The target was homoarginine-6-hydroxylase 2-ODD-C23.2 from Arabidopsis thaliana: MVIYHRKVVFTYVRAKRFYHFLNIEMVTDFKSLLPVIDISPLLAKCDDFDMAEDAGVVEVVGKLDRACRDVGFFYVIGHGISDDLINKVKEMTHQFFELPYEEKLKIKITPTAGYRGYQRIGVNFTSGKQDMHEAIDCYREFKQGKHGDIGKVLEGPNQWPGNPQEYKDLMEKYIKLCTDLSRNILRGISLALGGSPYEFEGKMLRDPFWVMRIIGYPGVNQENVIGCGAHTDYGLLTLINQDDDKTALQVKNVDGDWIPAIPIPGSFICNIGDMLTILSNGVYQSTLHKVINNSPKYRVCVAFFYETNFEAEVEPLDIFKEKHPRKETSQVAKRVVYGQHLINKVLTTFANLVENS

The starting design was a helical minibinder of 114 residues: DERVKLLIELAEWLLKEAEELIKNGDLEEAIKAAEWLLLEVKYLIFLARMLMEQGDLEAARRLLQLATELINLAQEIVDLALKLNPDSEEAKRLLEEVKKLIDRLEQLLEEIKN

Computed backbone of the complex, before any changes:
Amino acid sequence: MVIYHRKVVFTYVRAKRFYHFLNIEMVTDFKSLLPVIDISPLLAKCDDFDMAEDAGVVEVVGKLDRACRDVGFFYVIGHGISDDLINKVKEMTHQFFELPYEEKLKIKITPTAGYRGYQRIGVNFTSGKQDMHEAIDCYREFKQGKHGDIGKVLEGPNQWPGNPQEYKDLMEKYIKLCTDLSRNILRGISLALGGSPYEFEGKMLRDPFWVMRIIGYPGVNQENVIGCGAHTDYGLLTLINQDDDKTALQVKNVDGDWIPAIPIPGSFICNIGDMLTILSNGVYQSTLHKVINNSPKYRVCVAFFYETNFEAEVEPLDIFKEKHPRKETSQVAKRVVYGQHLINKVLTTFANLVENS
Amino acid sequence: DERVKLLIELAEWLLKEAEELIKNGDLEEAIKAAEWLLLEVKYLIFLARMLMEQGDLEAARRLLQLATELINLAQEIVDLALKLNPDSEEAKRLLEEVKKLIDRLEQLLEEIKN
């Protein structure tokens, strides 16, 4: 992994310098690469009260700021999560999706299951177009009654596959690691916006809800099959763990071009979501992305969504309104109640799923 | 200044929640409350250092005094957690964090005296 990352960075730097020497701008090759960020200096200091002053942290923070201002997508390396765990997550997910349909239906999404569980191929739509994928929907578990009447809809345990037998334990370990990683990346992003490290760990943000979509994309014999239509993510931060040998994820850059997110083994792809756009007072913009499948091979993607607290009323944070004032002096900040928004999406998705079954 | 008021209200709410969680025997949630108290302490230290750099030593002292109160509460929760489950790795980790934060607070309070 480190060697592969160095090869990509080295090649990019060499080619850019060659074209600069010739006074020629290379638009397609180098503008189509997502940033690769080694966050190990950030992780080494993220629990220290003086992390903001560490030179390694400052360098990572600068890279995060540039990535979030430009494309809103980047690869994360040096994250400390073992290759074995990352690969086992994908391997066990492949094993589950290879099971007969009747076995997968044993954990089917239902209202009594808290809208958690398996969805078959072809029941999801994005912008009116069918998404050619199957999935398992998982949400943070919480005690009965914790989130009032609104939260009752989503109460209950996740429905984990019983085959492979270790799947639940593996995924719960993975979720804890992704939660910790996301929090630490958000400390870097908070510094990048000019705040304290902890601006995304305030009262309405420090007990984050999470969503996980475990997605399988069937192999196709034709080009340009929509695996997942263009969308933005609605939380704070997304960590994507995908199969390494096929490129299907495309990201819309600031110039309006769709660029491929080529998998880098052992990395996460990380992107910002709609709630982070609101909280940052619009400094960082969530990014349109889609999945276009051109491969005859089955492809797995495990997406972890780090969100706000369930009850959060999301509006721009005061510190970021002060540091990054909008040119328009609108006093009306877009306010979103996260839990209500989530429940509305869950119910709409399920209604559509029933209709298309 | 408004942020300081919100931090004080949050700290008081965390104190009440931790006391209720311990009373009800919900040790895992009490440990989480201690973790959040320590996060608040880190934020108070950050703000206090900012105020010290700006020369507002009285405001910094008030924030460090509040941080000291929160650390003492977090330590009580962690000590109780270790008494009830000596093998808790999470409580052991929090105890080490408490010790580090106490040392840092003493340093900053000494700097204010000079």

The site centred on a target loop running from Gly195 to Asp207. Around it lay a patch containing Phe49 and charged residues such as Lys143, Arg183, Asp318 and Glu322. All structures and all gains or losses in binding were computed, and none was checked by measurement.

We began with the starting design as the reference, although it had no reliable placement on the target. Step one made Leu39Tyr and Tyr43Met in its second helix. The pair came out behind in the prediction and was dropped. The placement remained uncertain, so no contacts explained why.

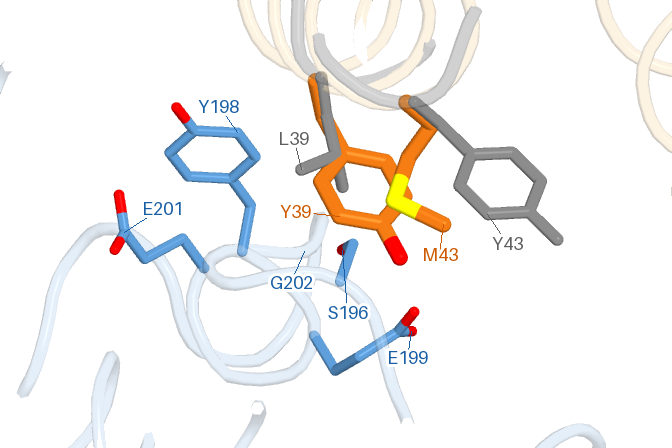
Leu39Tyr and Tyr43Met near target Tyr198, Glu199 and Glu201, with old side chains gray, new ones orange and target residues blue. In every panel, a dashed line is a polar contact in that particular model; some don't hold up in repeat predictions, and the text doesn't count them.

Step two made Leu6Arg and Trp13Glu in the first helix, again with no trustworthy earlier contacts. Predicted affinity increased, and this became the reference. The binder now had a defined position, with salt bridges from Arg6 to target Asp318 and from Glu13 to target Lys203. Complementary charges probably helped locate the helix.

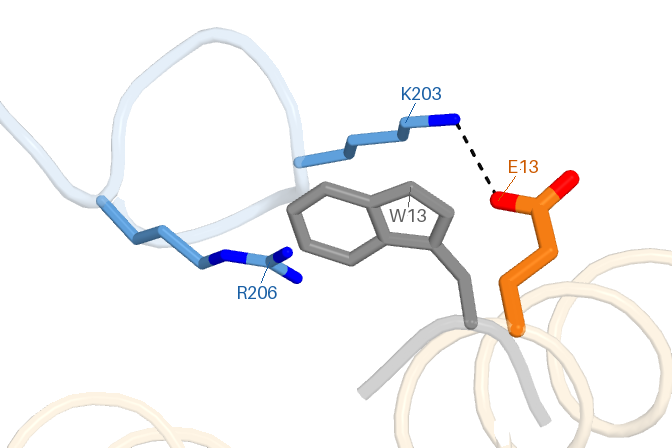
Trp13Glu beside target Lys203 and Arg206.

Step three combined Arg3Leu, Arg6Tyr and Leu10Phe. Arg3 had grazed target Ile319 and Glu322, Arg6 had paired with target Asp318, and Leu10 had rested against target Lys203. This design was predicted to bind slightly worse and was set aside. Phe10 kept the packing, but Leu3 and Tyr6 made no lasting contact, and binder Tyr43 lost its hydrogen bond to target Glu199. The missing polar contacts were a plausible cause.

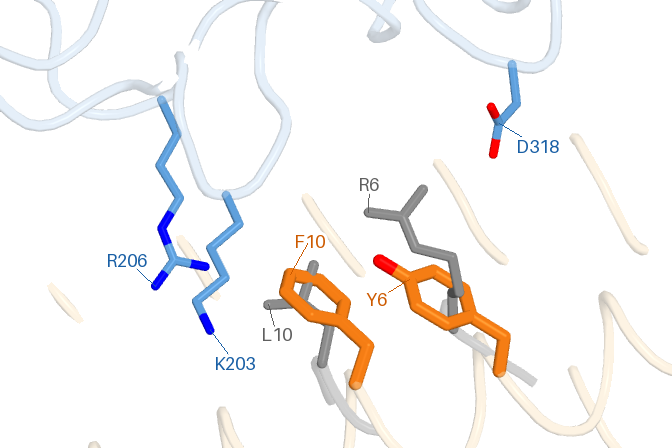
Leu10Phe and Arg6Tyr with target Lys203, Arg206 and Asp318.

In step four came Leu14Gln and Leu39His. Leu14 had brushed target Arg206, while Leu39 had lain against target Tyr198 and Glu201. Predicted affinity decreased sharply, and the reference stayed. The binder could no longer be placed reliably, perhaps because polar side chains disrupted packing that the leucines had supplied.

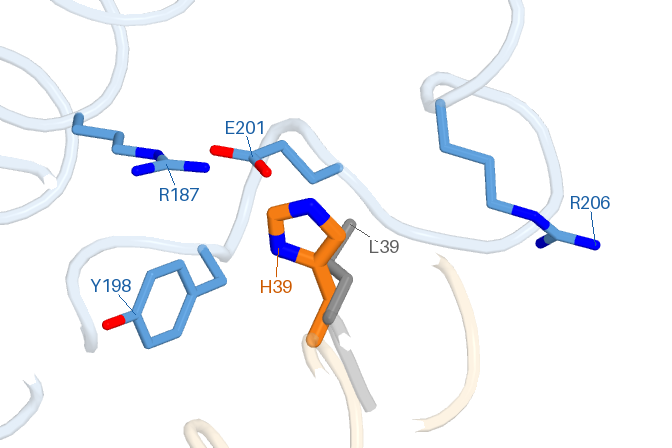
Leu39His among target Arg187, Tyr198, Glu201 and Arg206.

Step five took Leu10Phe alone, at the contact with target Lys203. It was predicted to be harmless but no help, and was not kept. The ring reached target Arg206 as well as Lys203. This suggested that step three's small loss came from replacing one or both arginines.

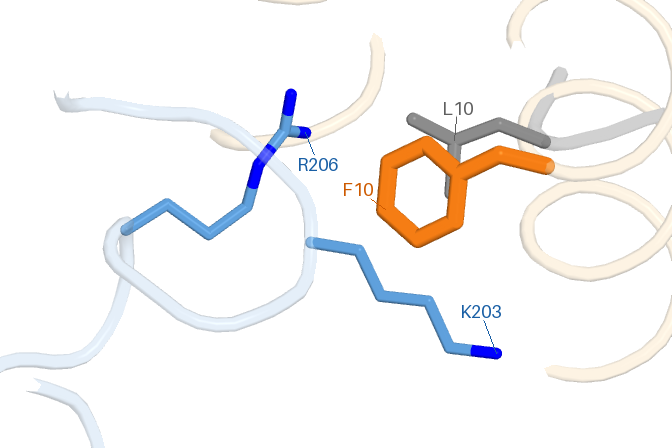
Leu10Phe beside target Lys203 and Arg206.

Step six joined Leu10Phe to Glu40Met and Leu47Ala, at two second-helix positions without persistent target contacts. The combination came out far behind in the prediction and was discarded. No dependable placement remained. Since Phe10 alone had been tolerated, suspicion fell on the other substitutions, though the contacts offered no explanation.

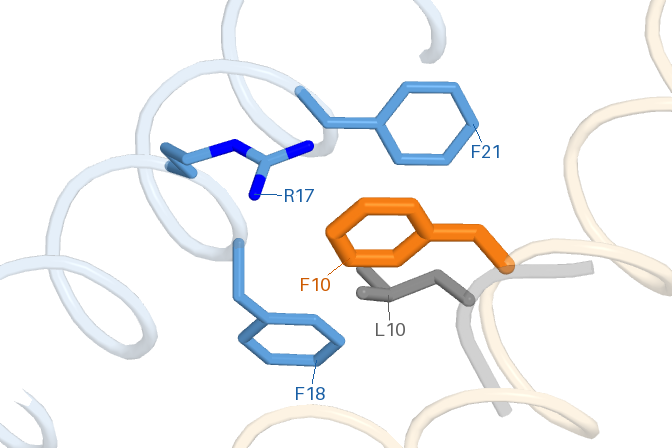
Leu10Phe with target Arg17, Phe18 and Phe21.

Step seven made Leu10Met and Glu13Tyr, changing both the packing and the salt bridge at target Lys203. Predicted affinity hardly moved, and the reference stood. Met10 still lay against the lysine, while Tyr13 found no steady partner. Apparently that bridge was dispensable here.

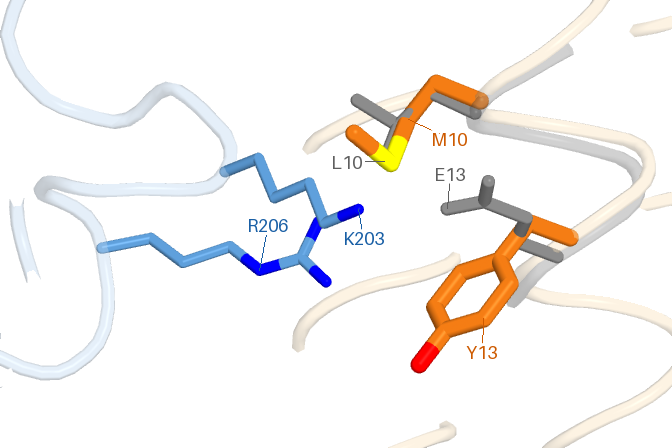
Leu10Met and Glu13Tyr near target Lys203 and Arg206.

Step eight changed the same two partners of target Lys203, with Leu10Tyr and Glu13Leu. This design was predicted to bind better and became the reference. Leu13 only skimmed the lysine, but Tyr10 lay against target Lys203 and Arg206 and hydrogen-bonded to the latter. Binder Glu17 also gained a salt bridge to that arginine, whose fuller engagement may have outweighed the lost bridge.

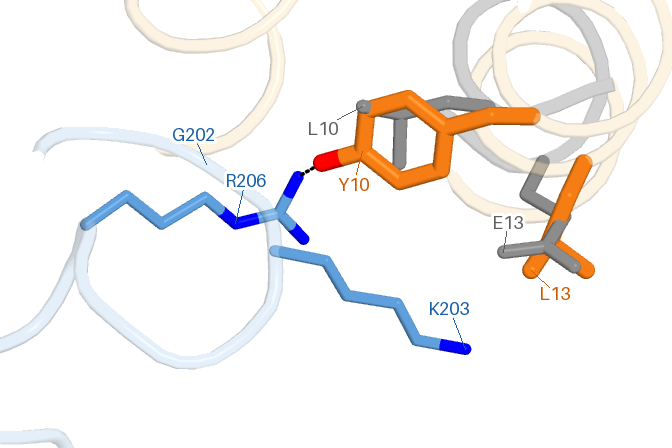
Leu10Tyr and Glu13Leu with target Gly202, Lys203 and Arg206.

Step nine brought Glu17Tyr, Leu39Asp, Phe46Ser and, in the fourth helix, Leu101Val. On the target, the old residues had respectively bridged to Arg206, leaned on Tyr198 and Glu201, covered Ser196 and Pro197, and met Phe49. The set was predicted to be very harmful and was dropped. The binder lost its defined position. Removing so much packing and putting an acid near target Glu201 could both have contributed.

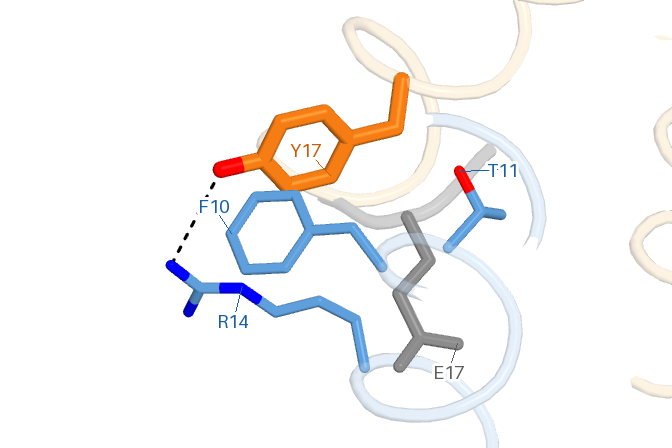
Glu17Tyr with target Phe10, Thr11 and Arg14.

Step ten made Tyr10Ala, Leu13Glu, Ala30Leu and Leu47Glu. Tyr10 had engaged target Lys203 and Arg206, Leu13 had grazed that lysine, and the other two had no regular partners. Predicted affinity increased greatly, giving a new reference. Glu13 restored its bridge, binder Arg6 added packing on target Asp318 and a bridge to Glu322, and binder Asp26 paired with target Lys143. Yet Ala10 and Leu30 made no lasting contact, and Glu47 sat near the like-charged target Glu199. Wider charge pairing may have prevailed, but no single substitution could take the credit.

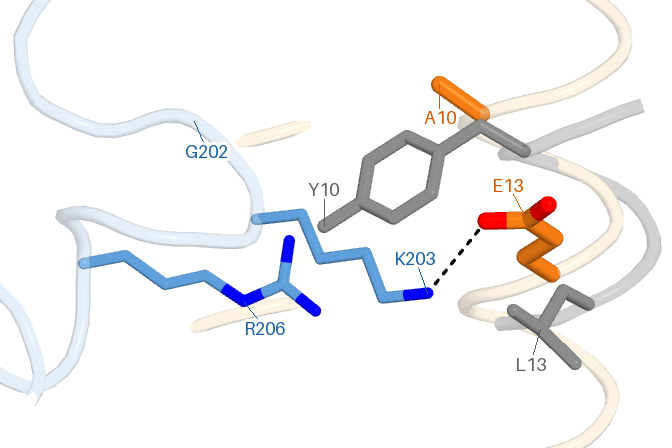
Tyr10Ala and Leu13Glu near target Gly202, Lys203 and Arg206.

Step eleven combined Glu35Asp, Glu40Asp, Glu47Tyr and Leu101Ala. The first two glutamates had lacked steady contacts, Glu47 had faced target Glu199, and Leu101 had touched target Phe49. The design came out slightly ahead in the prediction and was kept. Asp35 remained unpaired, Asp40 bridged to target Arg206, and Ala101 still met Phe49. Tyr47 rested on target Ser196 and hydrogen-bonded to Glu199, plausibly relieving repulsion. Bridges lost from binder Arg6 to target Glu322 and from binder Glu17 to target Arg206 may have limited the gain.

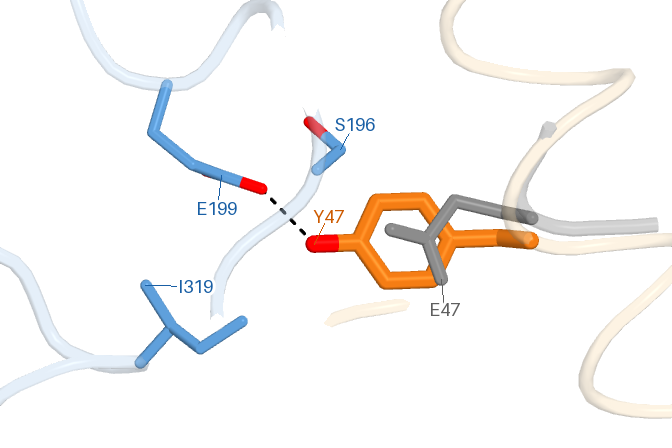
Glu47Tyr with target Ser196, Glu199 and Ile319.

Step twelve made Glu12Arg, Glu19Lys and Ile22Leu in the first helix, Leu39Ile in the second and Leu80Ala in the third. Only Leu39 had consistently touched the target, at Tyr198, Glu201 and Arg206. Together they were predicted to be helpful and were carried forward. Ile39 retained the first two contacts. Binder Asp26 and Asp35 bridged to target Lys143 and Arg183 respectively, and binder Trp36 hydrogen-bonded to the backbone of target Arg206. The second helix may have seated better, though the responsible substitution was not isolated.

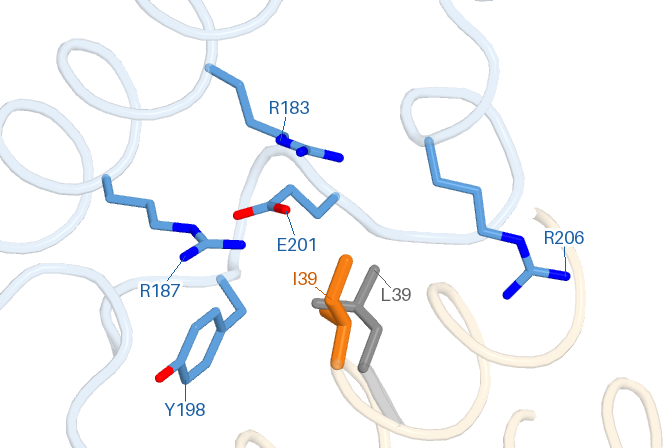
Leu39Ile among target Arg183, Tyr198, Glu201 and Arg206.

Step thirteen put Lys100Met and Arg104Tyr in the fourth helix. Lys100 had brushed target Phe49, while Arg104 had pressed against it and paired with target Asp50. The design came out level in the prediction and was not kept. Both Phe49 contacts survived, but that bridge disappeared. Elsewhere, new hydrogen bonds to the target's backbone may have balanced further lost contacts.

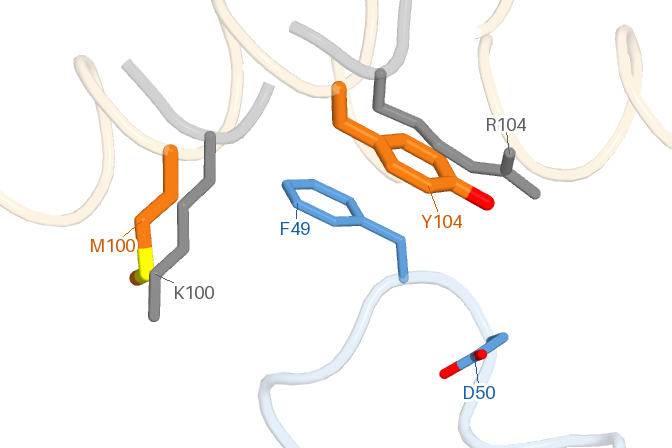
Arg104Tyr and Lys100Met beside target Phe49 and Asp50.

Step fourteen made Ala33Met, at a second-helix position with no stable target contact. Predicted affinity was essentially unchanged, so the reference remained. Methionine found no partner either, which probably explained the indifference.

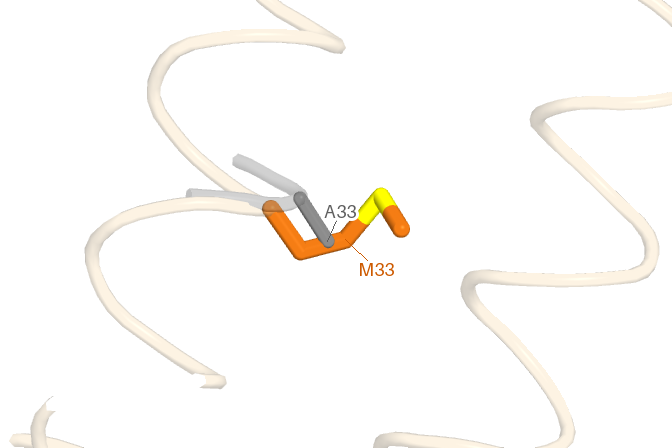
Ala33Met, with no target residue close enough to draw.

Step fifteen made Leu27Tyr and Gln54Glu, also at unengaged second-helix positions. The design was predicted to bind about equally well and was left aside. Neither new residue engaged the target, and a bridge gained at target Glu322 may have offset one lost at Lys143.

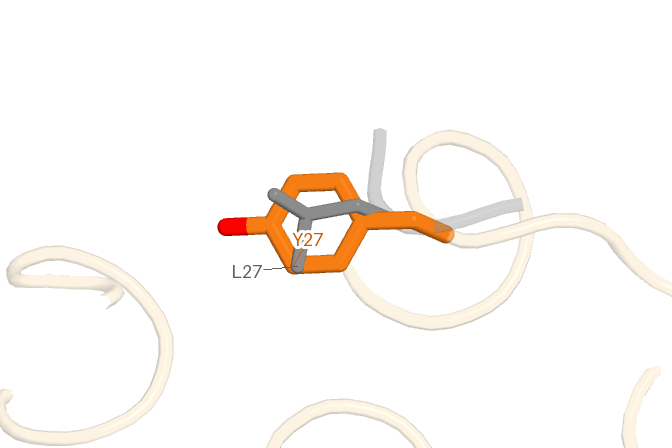
Leu27Tyr, with no target residue near enough to show.

Step sixteen made Ala10Arg, where alanine had held no steady contact. Predicted affinity increased slightly, and the substitution was kept. Arg10 lay against target Gly202 and hydrogen-bonded to the backbone of target Tyr198 and Glu201. Its reach probably helped, tempered by the nearby positive charge of target Arg206 and the loss of binder Tyr43's contacts with target Glu199.

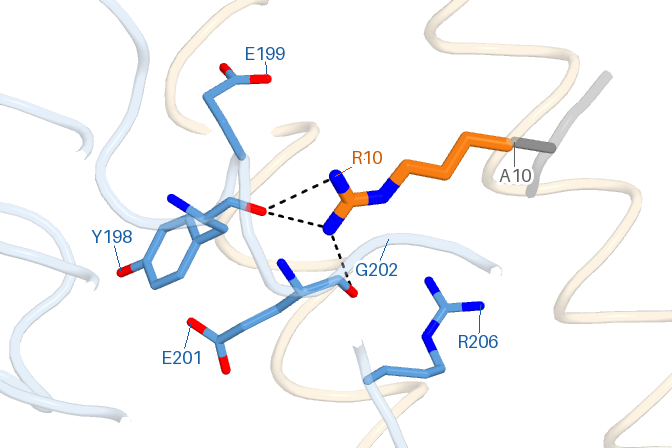
Ala10Arg with target Tyr198, Glu201, Gly202 and Arg206.

That gave the best design overall, with a confidently modelled interface and far better predicted binding than the start: DERVKRLIERARELLKEAKELLKNGDLEELIKAADWLLIDVKYLIFYARMLMEQGDLEAARRLLQLATELINLAQEIVDAALKLNPDSEEAKRLLEEVKKAIDRLEQLLEEIKN

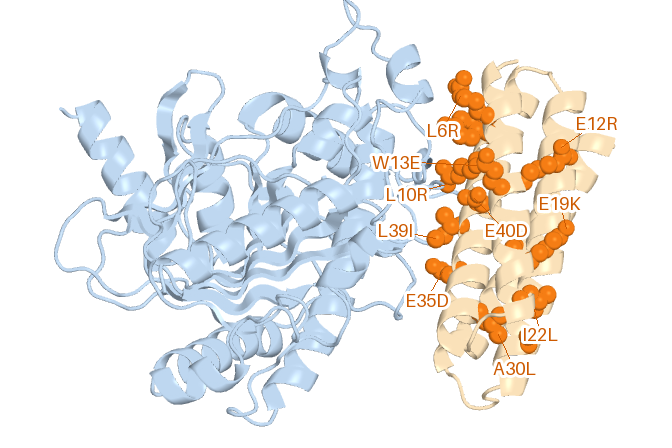
The whole final complex, with the target pale blue, the binder pale orange and side chains that differ from the start as orange spheres.

So what did this target want? The predictions favored a second helix carrying nonpolar and aromatic side chains: Trp36 against target Arg206 and Asp207, Ile39 and Tyr43 against target Tyr198, and Phe46 and Tyr47 around target Ser196. Binder Lys42, Ile45, Ala101 and Arg104 gathered around target Phe49.

Around that packing, they favored complementary charges: arginine at binder position 6 for target Asp318 and Glu322, and acids at binder positions 13, 26, 35 and 40 for target Lys203, Lys143, Arg183 and Arg206 respectively. Position 10 accepted varied side chains, with arginine slightly preferred to alanine. Added bulk at positions 27 and 33 brought no predicted benefit. The predictions argued mildly against removing the arginines at positions 3 and 6 together, and more strongly against combinations that stripped the ring from position 46, paired Met40 with Ala47, or put tyrosine, histidine or aspartate in place of the aliphatic side chain at 39, although none of those substitutions was tested alone.